Side-chain substitutions in a minibinder against TnpV

The surface that the binder covers on the TnpV protein of an uncultured Enterococcus sp. combines a helix bearing nonpolar and charged side chains, a C-terminal stretch rich in aliphatic residues, and part of the N-terminal region. The binder is a 63-residue minibinder with three helices. All structures and outcomes here are computed predictions, and no binding has been measured.

Target sequence: MKDKYGVEMTTMDDLDWTVQRQTNLENLGIYAQVVWTYLYENNRPLLFEMICNQKIQSFLEEKESQAMEQATVIRQALVTKHPCPPEEEFQKVIEWNYWIHQRTEELVVDYLIQMIPIMKIDVNLDNLN

Starting binder sequence: NSREPLTYEERVIAREALPEILRIVREAVENGDEDPFEKIMEVLRKYKPKSPKAVRRVIELLQ

This is the structural model for those sequences.
Amino acid sequence: MKDKYGVEMTTMDDLDWTVQRQTNLENLGIYAQVVWTYLYENNRPLLFEMICNQKIQSFLEEKESQAMEQATVIRQALVTKHPCPPEEEFQKVIEWNYWIHQRTEELVVDYLIQMIPIMKIDVNLDNLN
Amino acid sequence: NSREPLTYEERVIAREALPEILRIVREAVENGDEDPFEKIMEVLRKYKPKSPKAVRRVIELLQ
Repeated sequence: MKDKYGVEMTTMDDLDWTVQRQTNLENLGIYAQVVWTYLYENNRPLLFEMICNQKIQSFLEEKESQAMEQATVIRQALVTKHPCPPEEEFQKVIEWNYWIHQRTEELVVDYLIQMIPIMKIDVNLDNLN
Repeated sequence: NSREPLTYEERVIAREALPEILRIVREAVENGDEDPFEKIMEVLRKYKPKSPKAVRRVIELLQ
């Protein structure tokens, strides 16, 4: 049976969506997986809403695309601010490339998660009066 | 979750409550509502007298 959101509520475990979630993770890019994990930990109601309305895959694919585009912008800005060492300093060039890559990824992740609101339902049944 | 299954009547109650909550979540995102939490709590309070077990299952799903 489905409600107006297209939610299928007759799974073997009544309201458990874990099977659908597991099927989608393996086909996502790295940034999309970070976003999925962030939603699961910090805004599960929104994650579930998108799963139930069959929009989660397109949402995550769009976030992966946005991340890849932003990574290019961020890397260029980092290289401009922190230029590559002289080529003959081989060890420093290797360390610089590694640092640029790591720092770019950190900033791309920060960019992505700041766009997603935090919504944690921190309540139990006994406190609902 | 491997908890005891809901009865048919409890499942009906959960199926009524869950879409109300998901609608609040969608509207909050679309309209930029700062904090839909109190609206979600109101839905949970509305359904608790009908079935505390169903409401607990909905809470567990969304946590």

In the starting model, binder helix 1 lies against target P45, L46, E49 and C52. Helices 2 and 3 hold the target stretch from M119 to L128, and the end of helix 3 reaches target F48. Below, residues belong to the binder unless marked as the target's.

The first candidate, L6V/A14V/R26K/I59E, is a far poorer predicted binder than the start. Beforehand, R26 rests on target E49 and I59 on target V123, while L6 and A14 make no stable contact; afterward, no reliable complex emerges. A carboxylate beside a nonpolar valine is a plausible cost, but the four effects cannot be separated.

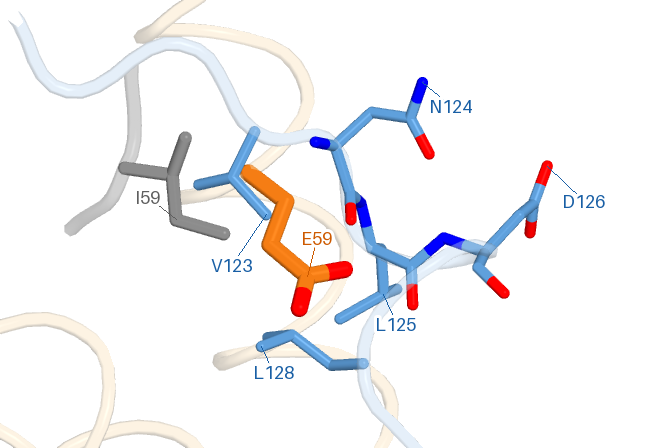
I59E overlaid on the earlier pose near target V123 and L125, with the old side chain gray, the new one orange and target residues blue. The close-ups each come from a single predicted structure, whose polar contacts are dashed; the discussion ignores those that don't recur across predictions.

L22E/L44V/P52Y/R57E is expected to reduce affinity sharply. In the running best, L22 lies against target E49 and C52 and L44 against target L128, whereas P52 and R57 only graze the surface. The candidate cannot be placed with confidence. Repulsion between E22 and target E49 may contribute, as may the shorter reach of V44.

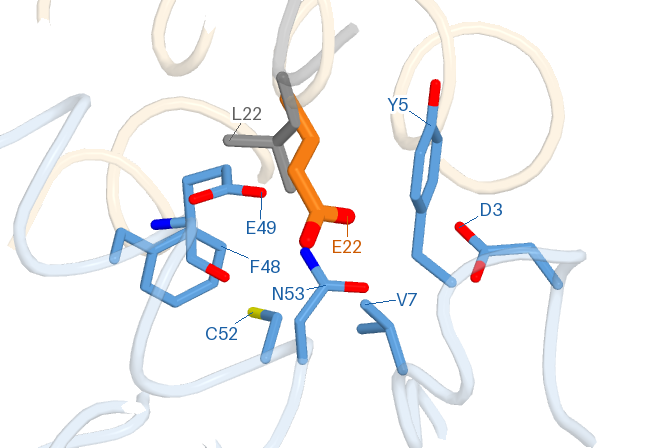
L22E overlaid on the earlier pose beside target F48, E49 and C52.

R23Q leaves predicted affinity about the same. This helix 1 arginine has no steady partner, and glutamine merely brushes target Y5. Elsewhere, F37 loses its contact with target I121 at no evident cost.

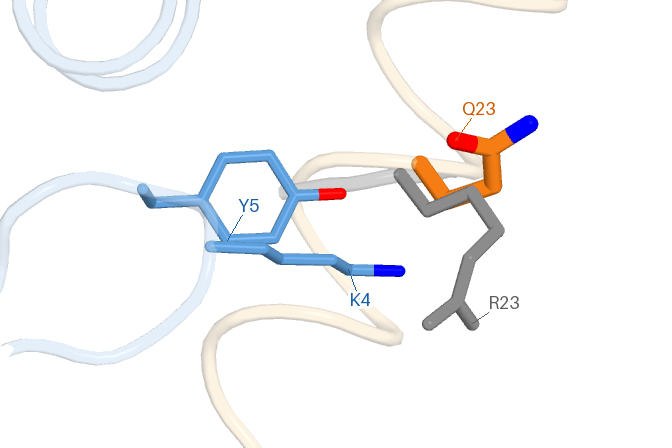
R23Q near target K4 and Y5.

With M41K, in helix 2, expected affinity is essentially unchanged. Lysine lies against target V123 and L128 as methionine does, probably because its hydrocarbon stem supplies similar packing. A hydrogen bond to the backbone of target L128 passes from K48 to R45.

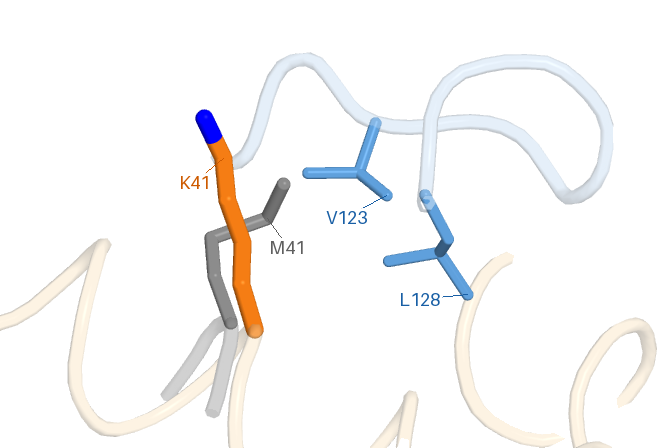
M41K beside target V123 and L128.

L61K yields a much poorer predicted binder. The leucine, near the end of helix 3, sits against target L15 and F48, and with lysine the model finds no dependable binding arrangement. Since this substitution stands alone, it suggests that the patch needs leucine's branched, nonpolar bulk.

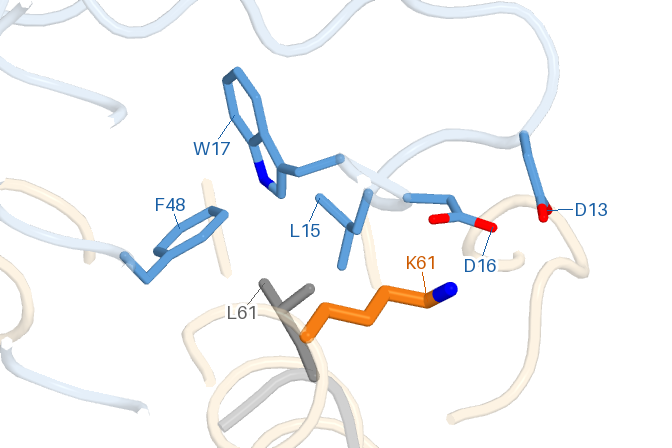
L61K overlaid on the earlier pose near target L15, W17 and F48.

R23A has no appreciable effect on predicted affinity. Neither side chain holds a target contact, although packing shifts elsewhere around target K120 and I121. Together with R23Q, this implies that the interface does not rely on this arginine.

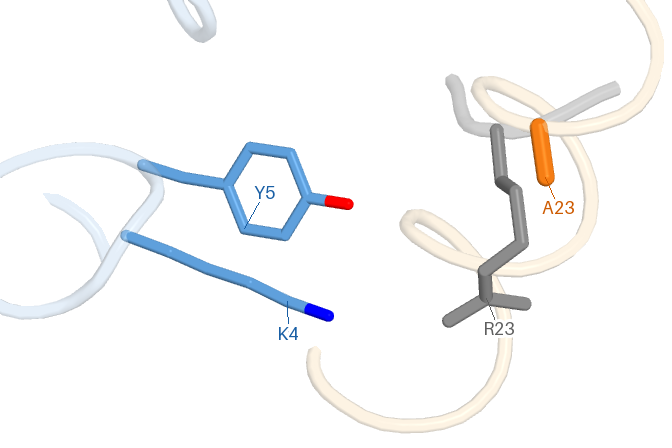
R23A near target K4 and Y5.

A14P is expected to reduce affinity greatly. A14 has no lasting target contact, so direct packing does not explain why the complex becomes uncertain. Proline lacks the amide hydrogen needed for helical hydrogen bonding and may distort helix 1.

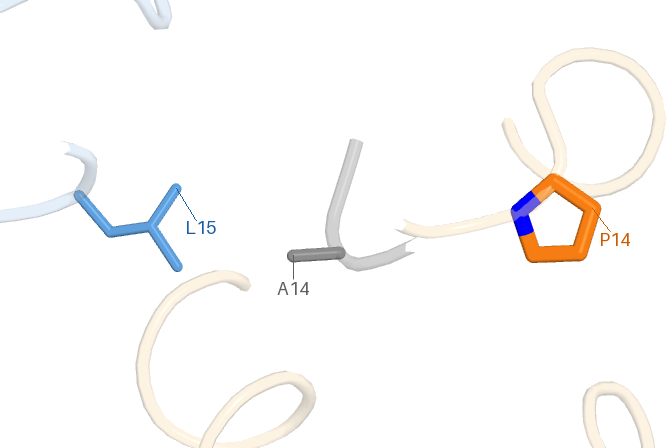
A14P overlaid on the earlier pose near target L15.

V29F is expected to enhance affinity. Valine at this helix 1 position touches only target L46, while phenylalanine keeps that contact and also reaches target F59 and P117. The larger ring appears to fill a nonpolar site between the target's helices and its C-terminal stretch. This candidate replaces the start as the running best.

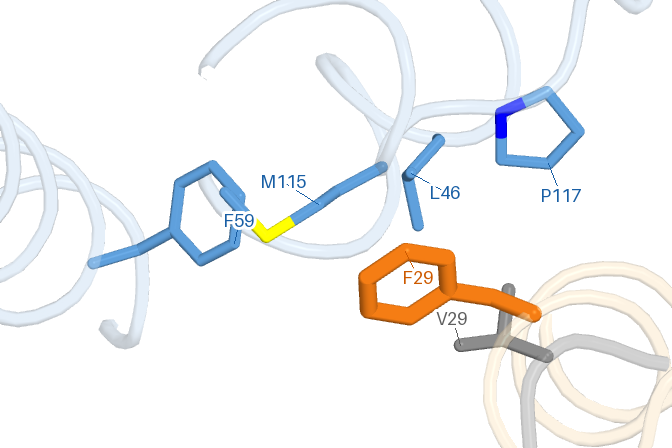
V29F among target L46, F59, M115 and P117.

Adding R45K gives a predicted binder comparable to the running best. Both long, basic side chains lie against target L128 from helix 2. New contacts elsewhere, including F37 and L44 with target V123, bring no clear benefit, and the substitution is not kept.

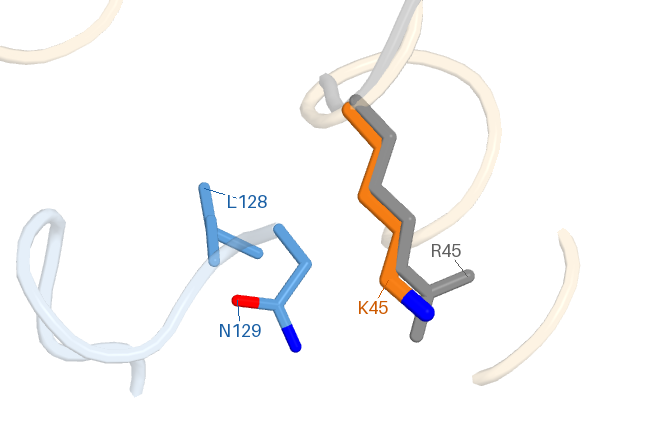
R45K beside target L128 and N129.

L6M/R26I/F29L/P52D makes a far poorer predicted binder. I26 touches target L46 and E49 but cannot form arginine's salt bridge to the latter, although it removes a positive charge near target K55. L29 contacts target P117 and M119 but gives up the ring's contacts with target L46 and F59. M6 only skims target M12, where leucine packs, and D52 loses a marginal contact with target L125. The missing salt bridge and ring are likely contributors, though neither is isolated.

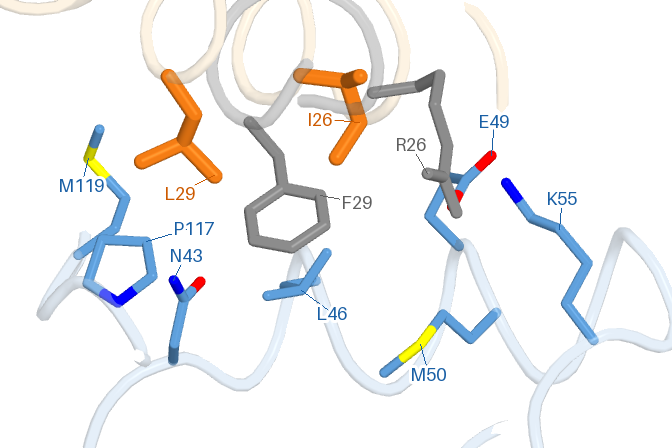
F29L and R26I with target L46, E49, K55, P117 and M119.

N1S/P19R/P36A/F37M makes a better predicted binder. In helix 2, the flexible M37 rests on target I121, whereas F37 lies on target M119, which A36 now touches more lightly than proline does. R19 drops proline's contact with target Y5, and position 1 stays free. L62 gains target F48, but V25, I40 and M41 each lose some packing. These mixed changes do not clearly explain the gain or single out a substitution. All four join V29F in the running best.

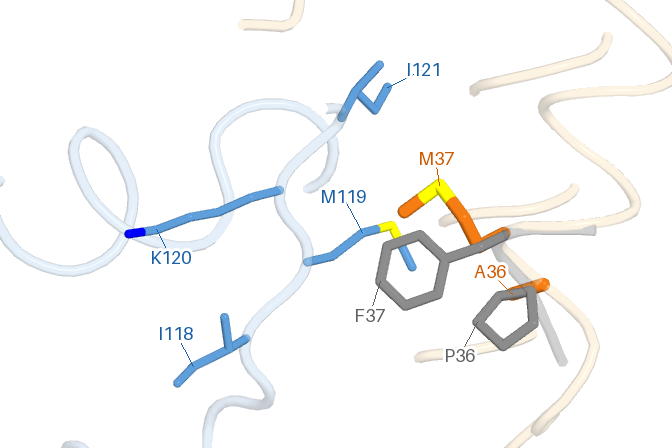
F37M and P36A beside target M119, K120 and I121.

For L6M/R11Y/A28F/L61D, a large reduction in affinity is expected. In the running best, L61 lies against target W17 and F48 and R11 against target D13, while A28 grazes target M119 and L6 is free. No trustworthy pose results. Aspartate is a poor match for the aromatic patch, in keeping with L61K, although the other substitutions may add to the loss.

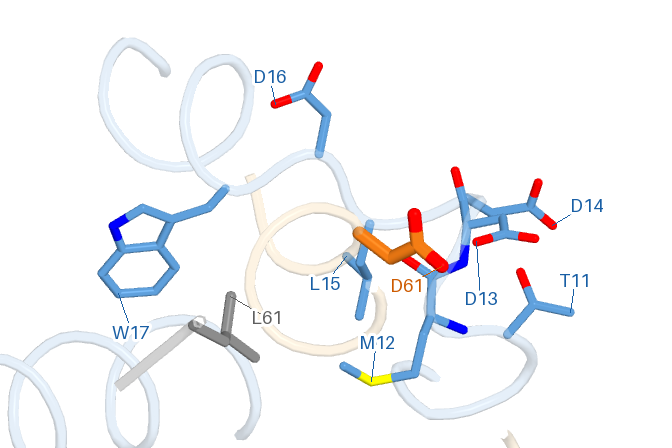
L61D overlaid on the earlier pose near target D13, L15 and W17.

R11Y/L22V/L61R/Q63N is also a much poorer predicted binder, with no well-defined complex. Besides replacing the partner of target D13 and putting a charge at position 61, it shortens two interface side chains. L22 spans target F48, E49 and C52, while Q63 hydrogen-bonds to the backbone of target I121 and V123. Valine and asparagine may not reach as far, but the loss of L61 could suffice.

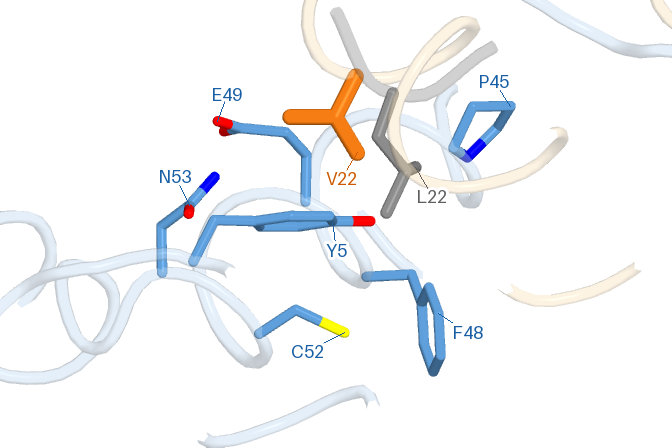
L22V overlaid on the earlier pose beside target F48, E49 and C52.

P5I/R11E/L61A/L62W is expected to reduce affinity severely. The binder's placement becomes uncertain, so any explanation rests on the earlier contacts, in which P5 plays no steady part. Alanine would cover less of target W17 and F48, tryptophan could crowd the L62 site among target P45, F48 and I121, and E11 would face the like charge of target D13.

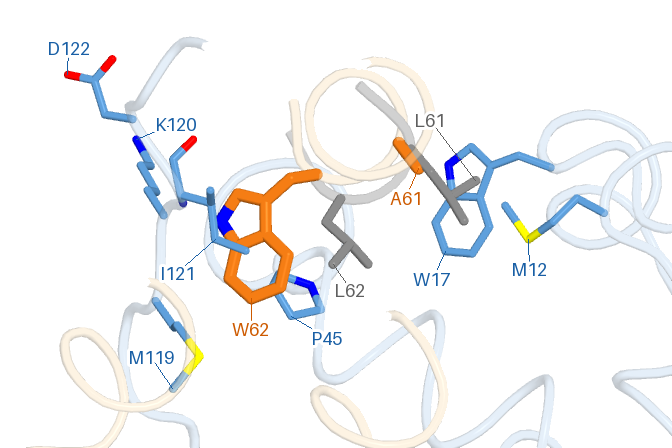
L62W and L61A overlaid on the earlier pose near target W17, P45 and I121.

A36M alone produces a far poorer predicted binder. Methionine packs against target M119, which alanine hardly reaches, and V25 and I40 regain contacts with target M119 and I121, respectively, while L18 loses target F48. The contacts do not readily account for so large a loss. One possibility is that the added bulk disturbs how the binder's helices sit together.

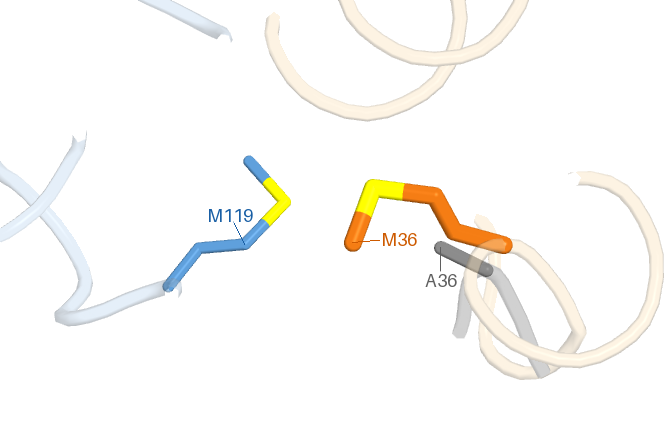
A36M beside target M119.

Predicted affinity falls steeply with L22D/R26I/R45Y/I59W, and no credible pose remains. D22 would put a negative charge near target E49 just as I26 removes the salt bridge to it. Bulky rings also replace R45, which lies on target L128 and N129, and I59, which lies on target V123. Any of these changes could contribute.

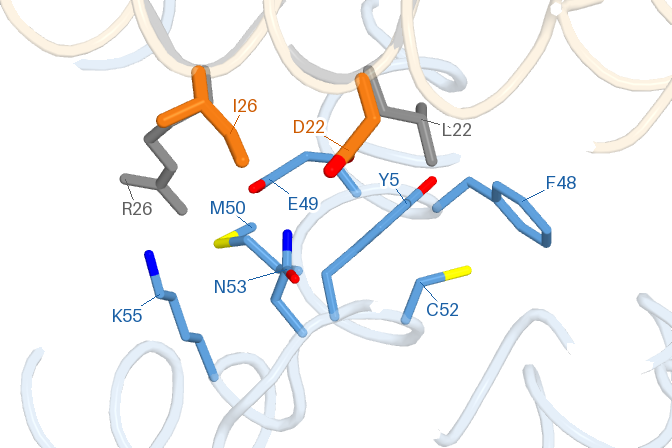
L22D and R26I overlaid on the earlier pose near target E49, C52 and K55.

R15W is roughly neutral for expected affinity. In the running best, this helix 1 arginine only brushes target M9 and T10, whereas tryptophan settles against that methionine. The added packing seems to count for little, and R15 is retained.

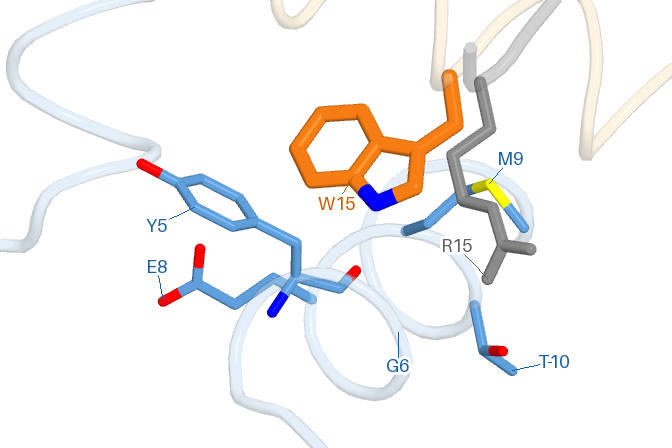
R15W near target M9 and T10.

L6I/R15K/L61R/L62V gives a much poorer predicted binder. L6 and R15 have little or no target contact, whereas L61 and L62 together cover target W17, P45, F48 and I121. The model cannot settle on a complex, probably because that leucine pair is disrupted, as the result for L61K would suggest.

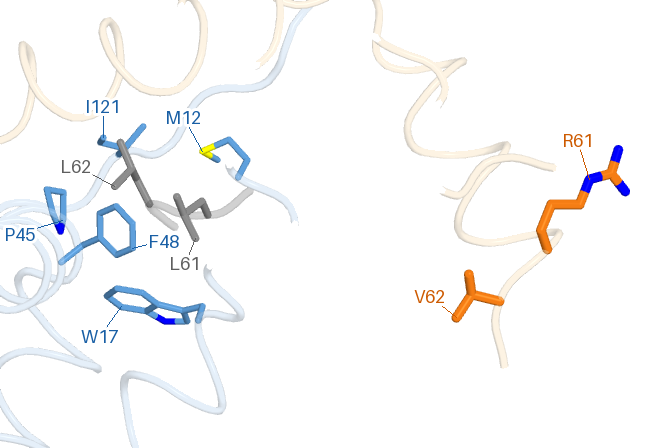
L62V and L61R overlaid on the earlier pose near target W17, P45, F48 and I121.

The best design overall carries N1S/P19R/V29F/P36A/F37M. It is a far better predicted binder than the start, and its interface is modelled with confidence.

Final binder sequence: SSREPLTYEERVIAREALREILRIVREAFENGDEDAMEKIMEVLRKYKPKSPKAVRRVIELLQ

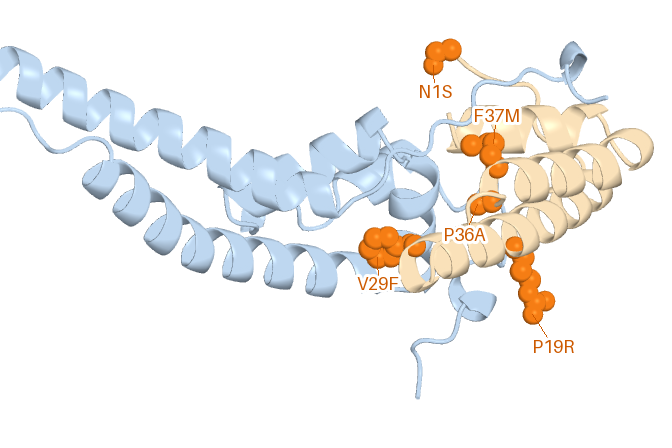
The whole final complex, with the target pale blue, the binder pale orange and the side chains that differ from the start as orange spheres.

The predictions favor a binder with closely fitted nonpolar side chains on this target. The clearest cases are phenylalanine at 29, reaching target L46, F59 and P117, and leucine at 61, against target W17 and F48. Evidence from combined substitutions supports keeping aliphatic L22 and L62 around target F48 and I59 on target V123. It likewise supports R26 for its salt bridge to target E49, Q63 for its hydrogen bonds to the target backbone, and a small A36 next to M37. Positions 15, 23, 41 and 45 tolerate the replacements tried, without predicted gain. The predictions disfavor charge at 61, methionine at 36 and proline at 14 within helix 1, and, less certainly, acidic side chains at 22 and 59.